# A nanobody against a Flavobacteriaceae LTXXQ motif protein

The target was an LTXXQ motif family protein from Flavobacteriaceae, or possibly one domain of it. The site was a largely helical surface of charged, polar and hydrophobic side chains.

Target sequence: MKQTILILITALISTVGFSQNRDDHHEKIKTLKVAYITEKLNLTQTEAQKFWPIYNTFEDSYDALRDASSAKRKNIDVDNLTENEAKILINEMRELSNKRHQLFQKYMTDLLTVLPAKKVVLLKKVEDDFKRKMFEEYKNRHKKSKKTP

Starting nanobody (VHH): QVQLVESGGGLVQAGGSLRLSCAASGRTSSIKLMGWYRQAPGKQRELVAAIADDGDTGYGDFVKGRFTISRGNAKNTVYLQMNSLSVEDTAVYYCAAIASVPGPGDPGRTYLYLYWGQGTQVTVSS

Predicted starting complex, target first:
Amino acid sequence: MKQTILILITALISTVGFSQNRDDHHEKIKTLKVAYITEKLNLTQTEAQKFWPIYNTFEDSYDALRDASSAKRKNIDVDNLTENEAKILINEMRELSNKRHQLFQKYMTDLLTVLPAKKVVLLKKVEDDFKRKMFEEYKNRHKKSKKTP
Amino acid sequence: QVQLVESGGGLVQAGGSLRLSCAASGRTSSIKLMGWYRQAPGKQRELVAAIADDGDTGYGDFVKGRFTISRGNAKNTVYLQMNSLSVEDTAVYYCAAIASVPGPGDPGRTYLYLYWGQGTQVTVSS
């Protein structure tokens, strides 16, 4: 199991096949994630057809919340906030937390309509395993890149 | 939408060879990855081989150089050449494609979707 995933990921991320363009690299990683999760969750054909729209919608919504929060934080001069400005910022942070919670609750509810609960629980582990494998592969590429030229 | 049709499955003796084909139709220009999964009775579905839109390939560890994935001239067809088959390779083989399609609420943003074929049986007799 572990060796199978490593070999496939290594071959699909090879430096010959990946563009230096960050968008192309990011899309290839997402594509590998789809293949990995489909295998490791043992998704049936019907489960995969229903699962991926739910997963994609959640990821898009979560990314939108993150991007909006990041944009606000880049414009903040923390050293020069008034007390009222700080209160407003704290309220925005609390609202963001509530929105993320609501999004996650809907996501879990939607997943349980299409997957057995065991697969929903396993999904978190599979995602973490994928992230770990990608991080290891990224480190290996940076070692090779520094030594090659 | 993408539709996938497999062919080439069947019965083969151990040590033999078989070539699977998968033809994609529909929005094939959006395909980023095509590949093969397999599932034997009582086992989990496992990734056999994949080929990306830029030609990069990858294989499951159990393949050990016995299988080769390739793409046809029109890039809408992928092939799985399977050599040195053993009884452990007996499974239903599924073609799969991962395609990038516009999201329903944001036409400037694309989502990855997985499409399946119906599967083709490969049976290896001793």

Every complex was modelled and every binding outcome predicted from those models, with nothing measured. Numbering is sequential along each chain and follows no antibody scheme. Each trial placed two mutations in the working design, the best variant up to that point.

## The CDR loops

In trial 1, with Arg109 to His and Leu114 to Trp in CDR3, the binder's predicted affinity fell. The pair removed a positive charge and enlarged a hydrophobic side chain. Neither the start nor this variant could be placed reliably on the target, so no contact explained the loss.

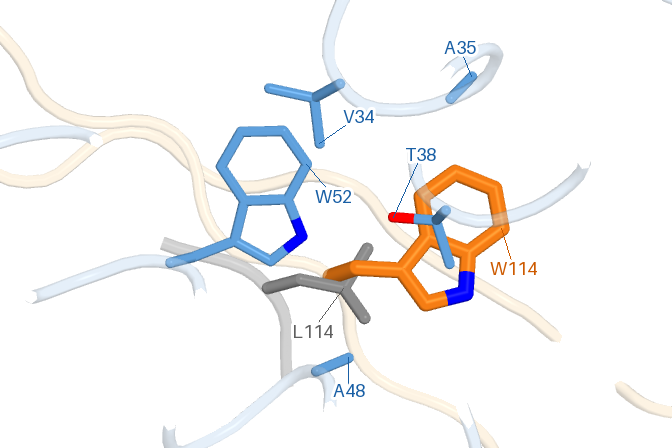
Leu114 to Trp, with the old side chain gray, the new one orange and target residues, including Val34, Thr38 and Trp52, blue. Throughout, dashed lines are the polar contacts of just the one model drawn; the discussion ignores those that don't recur across predictions.

Trial 2 changed the binder by Asp54 to His in CDR2 and Tyr113 to Ala in CDR3, and predicted binding suffered. An acid and a phenol ring were gone, and the binding mode remained unresolved.

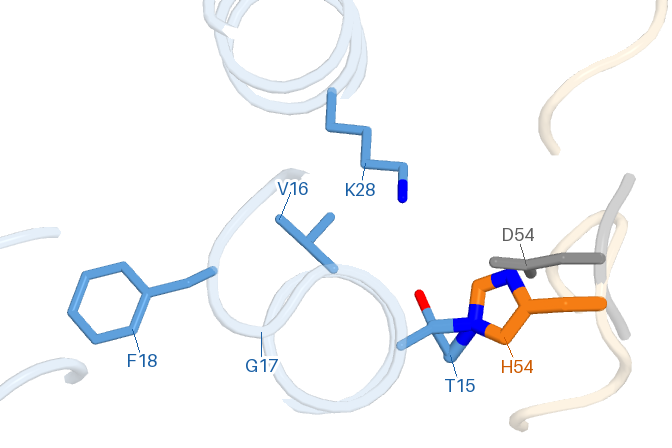
Asp54 to His, with target Thr15, Phe18 and Lys28.

In trial 3, Leu112 to Ile and Tyr113 to Arg seemed unfavorable to modelled binding. A β-branched residue beside a long cation in CDR3 gave no dependable complex to interpret.

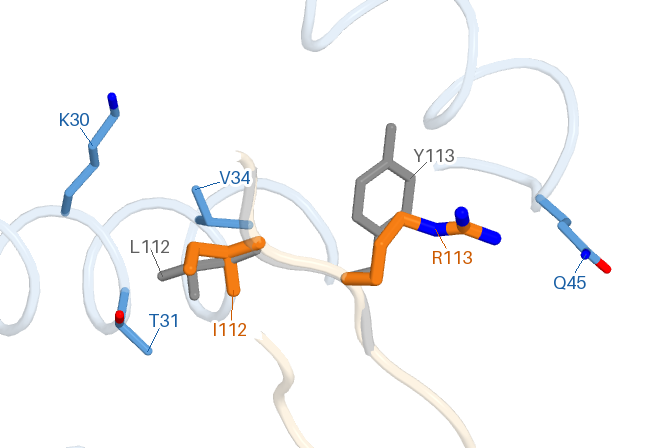
Leu112 to Ile and Tyr113 to Arg, with target Lys30, Thr31, Val34 and Gln45 and the old binder overlaid on the new pose.

With Asp56 to Tyr and Tyr113 to Ala in trial 4, computed affinity dropped. The placement stayed uncertain. Alanine at 113 had now lost twice, but each time a CDR2 acid had gone with it, so the cause was ambiguous.

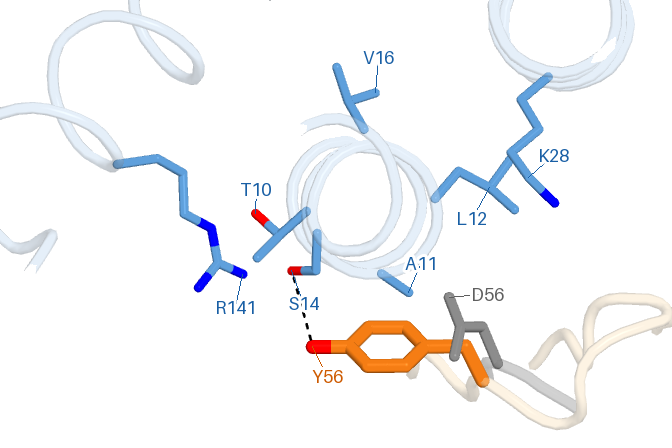
Asp56 to Tyr, with target Ala11, Leu12, Lys28 and Arg141.

Trial 5 introduced Asp54 to His and Thr57 to Leu, and weaker predicted binding followed. CDR2 became less acidic and more hydrophobic without settling on the target.

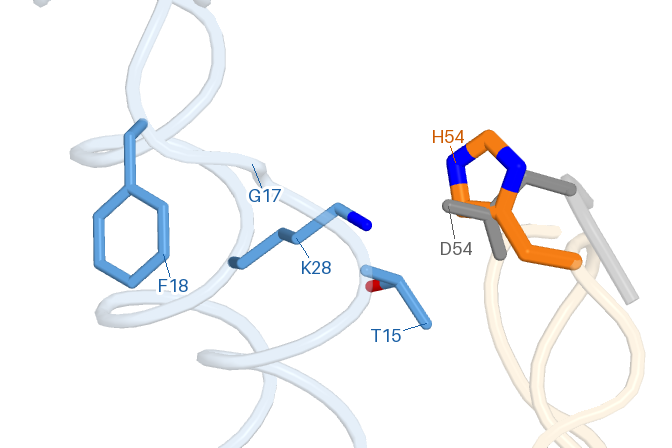
Asp54 to His, with target Thr15, Gly17, Phe18 and Lys28.

Tyr111 to Asn and Leu112 to Thr, in trial 6, appeared to harm modelled binding. Two bulky CDR3 side chains became small and polar, but the model was too uncertain to show what that cost.

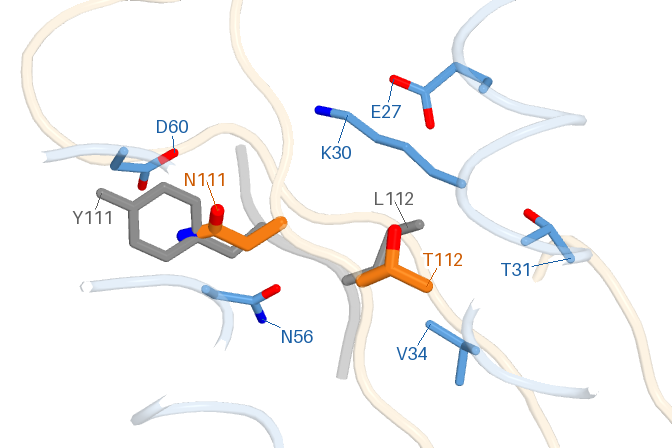
Tyr111 to Asn and Leu112 to Thr, with target Lys30, Thr31, Asn56 and Asp60.

With Leu33 to Val and Gly58 to His in trial 7, expected affinity declined. One shortened a CDR1 side chain and the other added a ring to CDR2, again without trustworthy contacts. The starting sequence remained the working design.

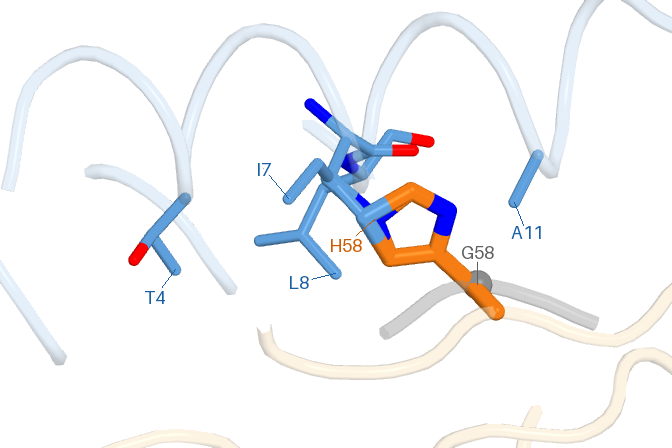
Gly58 to His, with target Thr4, Ile7, Leu8 and Ala11.

## Around target Glu27, Lys28 and Gln49

Trial 8 changed CDR3 by Ser100 to Tyr and Tyr113 to Asn, and predicted binding improved greatly. The nanobody now took a well-defined position. Its Tyr100 lay against target Glu27 and hydrogen-bonded to it, while Asn113 bonded to the backbone of target Gln49 and rested against Gln49 and Trp52.

Tyrosine carries its hydroxyl much farther out than serine, and a compact amide can fit close to a helix backbone. Either could have helped, and the trial did not separate them. Both mutations entered the working design.

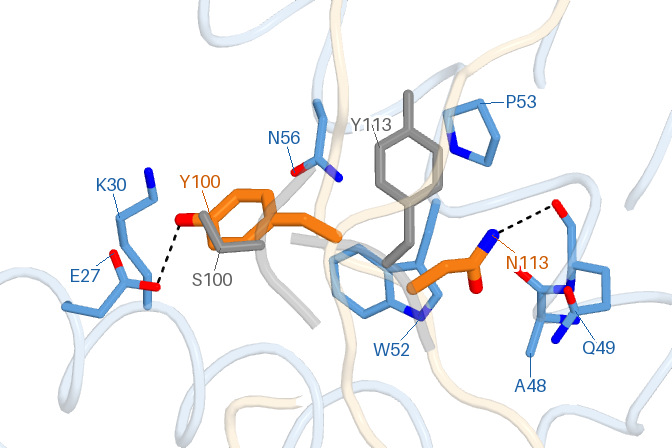
Ser100 to Tyr and Tyr113 to Asn, with target Glu27, Gln49 and Trp52.

In trial 9, Asp56 to Thr and Ile98 to Thr seemed highly unfavorable to predicted binding. Binder Asp56 had formed a salt bridge with target Lys28 and a hydrogen bond to Thr15, and Ile98 had covered target Thr31, Val34 and Ala35. Threonine offers neither aspartate's charge nor as much nonpolar surface as isoleucine, which may be why the defined pose disappeared.

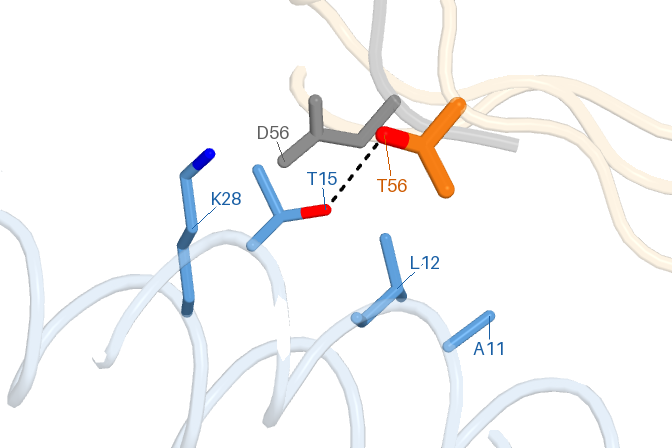
Asp56 to Thr, with target Thr15 and Lys28.

With Asp56 to Gly and Asn113 to Asp in trial 10, computed affinity fell sharply, and the placement again became unreliable. Glycine left nothing to pair with target Lys28. Aspartate kept asparagine's shape but lacked its donor group, so it probably could not keep the bond to the target's Gln49 backbone.

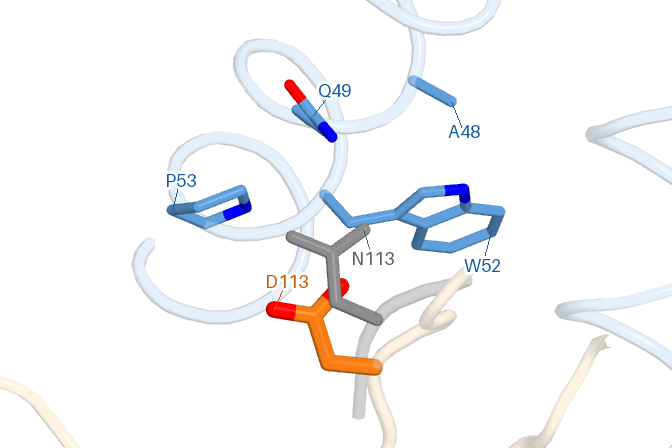
Asn113 to Asp, with target Gln49, Trp52 and Pro53.

Trial 11 brought in Gly58 to Leu and Tyr100 to Ala, and predicted binding was severely impaired. Binder Gly58 had only grazed target Ala11, whereas Tyr100 had held Glu27 by packing and a hydrogen bond. Losing the tyrosine was a plausible cause, though the variant gave no clear pose in which to check.

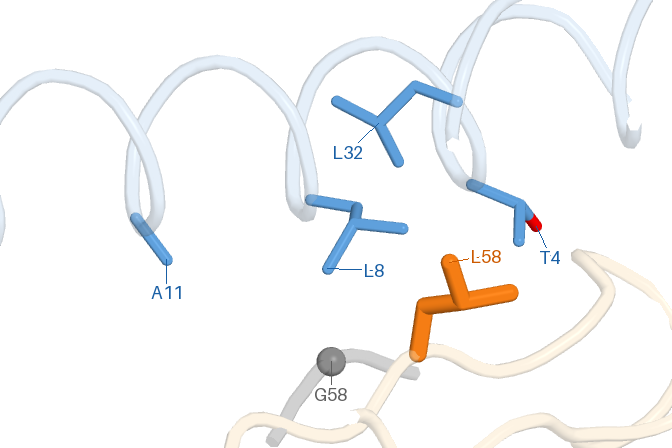
Gly58 to Leu, with target Thr4, Leu8, Ala11 and Leu32.

## CDR3 along the target's Trp52 helix

In trial 12, Gly103 to Tyr and Leu114 to Ile appeared to favor modelled binding. Gly103 had made no consistent contact, but Tyr103 leaned on target Pro53 and hydrogen-bonded to both the side chain and backbone of Thr57. Ile114 did what leucine had done, touching target Thr38 and bonding through its own backbone to Gln49.

Elsewhere, binder Lys32 gained a salt bridge to target Glu27, and binder Tyr111 settled against target Trp52 and Pro53 as binder Pro104 left Pro53. The contacts suggested Tyr103 as the larger contributor, although it was never tested alone. Both mutations were carried forward.

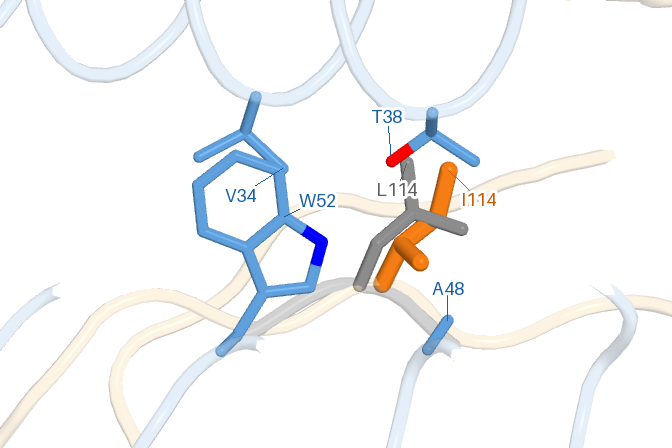
Leu114 to Ile, with target Val34, Thr38, Ala48 and Trp52.

With Ala50 to Asp and Asn113 to Asp in trial 13, predicted affinity plunged, and no reliable pose remained. Binder Ala50 had had no stable partner on the target, though a charge there might have disturbed the nanobody itself. Asp113 had now featured in two large losses, strengthening the inference that the surface at target Gln49 and Trp52 preferred a neutral amide.

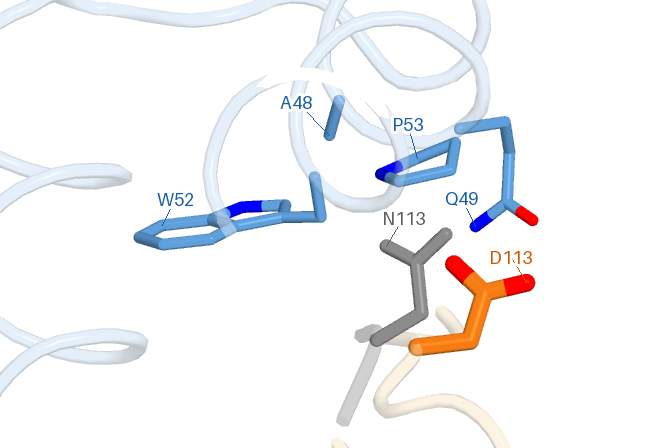
Asn113 to Asp, with target Gln49, Trp52 and Pro53 and the variant overlaid on the earlier design's pose.

## CDR2 near target Lys28 and Leu32

Asp54 to Tyr and Tyr59 to Thr, in trial 14, seemed to matter little for predicted binding. Binder Asp54 had been salt-bridged to target Lys28. Tyr54 instead lay against Lys28 and Thr15, and binder Asp56 lost its bridge to Lys28 as well. Position 59 merely swapped a glancing contact with target Thr4 for one with Ile7. The new packing may have offset the lost charge pairs, and the working design stayed as it was.

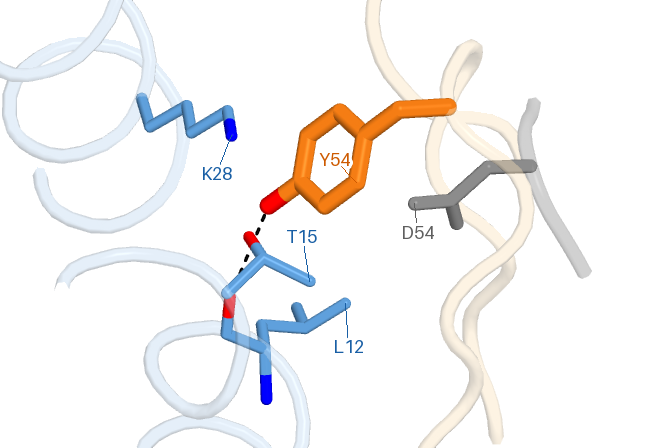
Asp54 to Tyr, with target Leu12, Thr15 and Lys28.

Trial 15 changed Asp53 to Leu and Gly58 to Leu, with essentially no net effect on computed binding. Position 53 made no steady contact either way, Leu58 only brushed target Leu32, and binder Lys32 lost its bridge to Glu27. Neither mutation was kept, but tolerance of Leu58 here suggested that removing Tyr100 had done the damage in trial 11.

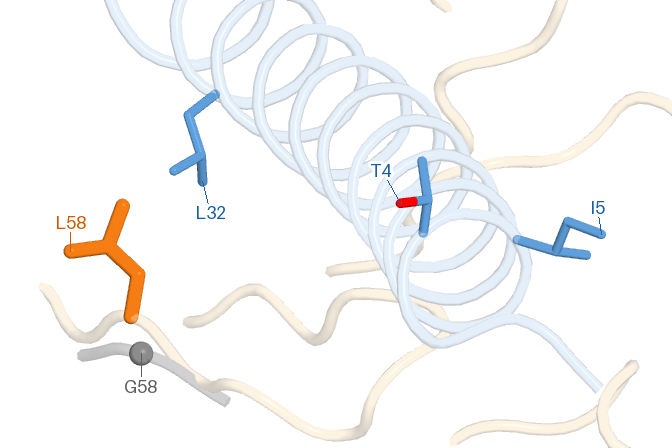
Gly58 to Leu, with target Thr4, Ile5 and Leu32.

## Across the helical face

With Tyr103 to Arg and Asn113 to Phe in trial 16, predicted affinity went down. Arg103 traded the contacts with target Pro53 and Thr57 for packing and a salt bridge at Asp60. Phe113 touched target Gln49 and Pro53 but could not make the backbone hydrogen bond.

Binder Tyr37 and Gly117 picked up contacts with target Thr38 and Gln45 respectively, while binder Tyr111 came off Trp52. Apparently the new contacts did not repay the lost hydrogen bonds and tryptophan packing, and the pair was dropped.

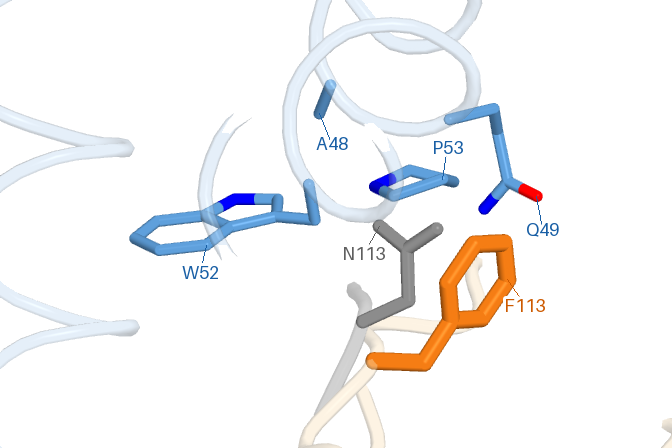
Asn113 to Phe, with target Gln49, Trp52 and Pro53.

Trial 17 introduced Lys32 to Tyr and Ile114 to Asn, and a large loss of predicted binding followed. Binder Lys32 had lain against target Glu27 and paired with its charge, and Ile114 had rested on target Thr38. Removing the cation, or putting an amide where an aliphatic group had packed, could each have been costly. The variant's placement was too uncertain to decide between them.

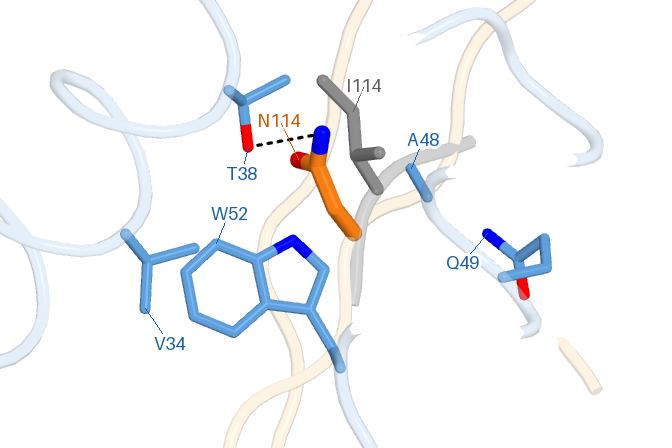
Ile114 to Asn, with target Val34, Thr38, Gln49 and Trp52.

In trial 18, Tyr59 to Trp and Tyr111 to Asn appeared favorable to modelled binding. Where Tyr59 had skimmed target Thr4, Trp59 packed against Leu32, a suitable partner for a broad indole. Asn111 gave up tyrosine's contacts with target Trp52 and Pro53 but stayed against Asn56 and added a hydrogen bond to it.

The pose also shifted. Binder Ala52 met target Lys28, and target Arg141 gained a salt bridge with binder Asp56 and a hydrogen bond with the Gly58 backbone. Binder Lys32 lost its bridge to Glu27, and Tyr103 its bond to the Thr57 backbone. The gain may have come from this rearrangement as a whole, and both mutations were kept. Asn111 had been part of a losing pair in trial 6, so its partner and background probably mattered.

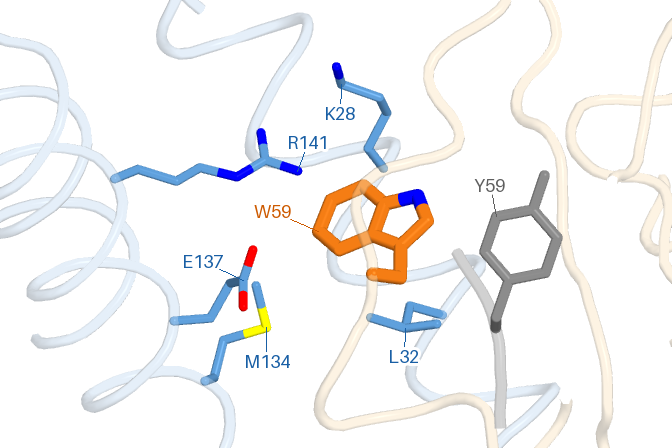
Tyr59 to Trp, with target Lys28, Leu32, Met134 and Arg141 and the old binder overlaid on the new pose.

## The whole interface

The trial 18 design was the best overall, predicted to bind far better than the start. It carried Tyr59 to Trp, Ser100 to Tyr, Gly103 to Tyr, Tyr111 to Asn, Tyr113 to Asn and Leu114 to Ile.

Final sequence: QVQLVESGGGLVQAGGSLRLSCAASGRTSSIKLMGWYRQAPGKQRELVAAIADDGDTGWGDFVKGRFTISRGNAKNTVYLQMNSLSVEDTAVYYCAAIAYVPYPGDPGRTNLNIYWGQGTQVTVSS

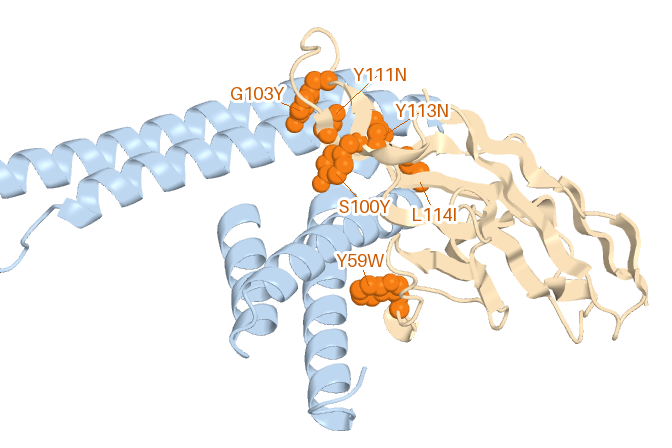
The final complex, with the target pale blue, the binder pale orange and side chains that differ from the start as orange spheres.

The predictions favored a CDR3 combining aliphatic packing with well-placed hydrogen bonds. Ile98, Leu112 and Ile114 covered the target from Lys30 to Thr38. Tyrosine suited position 100, against target Glu27, and position 103, which ended against Pro53 and bonded to Asp60. Small neutral amides suited 111 and 113, facing target Asn56 and the Gln49 backbone, while Arg109 supplied a countercharge for Asp60.

In CDR2, the favored arrangement had acids at 54 and 56 facing target Lys28, the latter also reaching Arg141, although tyrosine at 54 was tolerated in one pairing. A large aromatic at 59 covered target Leu32. Framework Phe62, never varied, lay in a broad patch that included target Leu32, Tyr36, Phe130 and Met134.

Because mutations came in pairs, the warnings for single positions remained inferences. The predictions argued against an acid or bulky ring at 113, a truncated side chain at 100, polar replacements at 98 or 114, and loss of the charge at 32 or 56.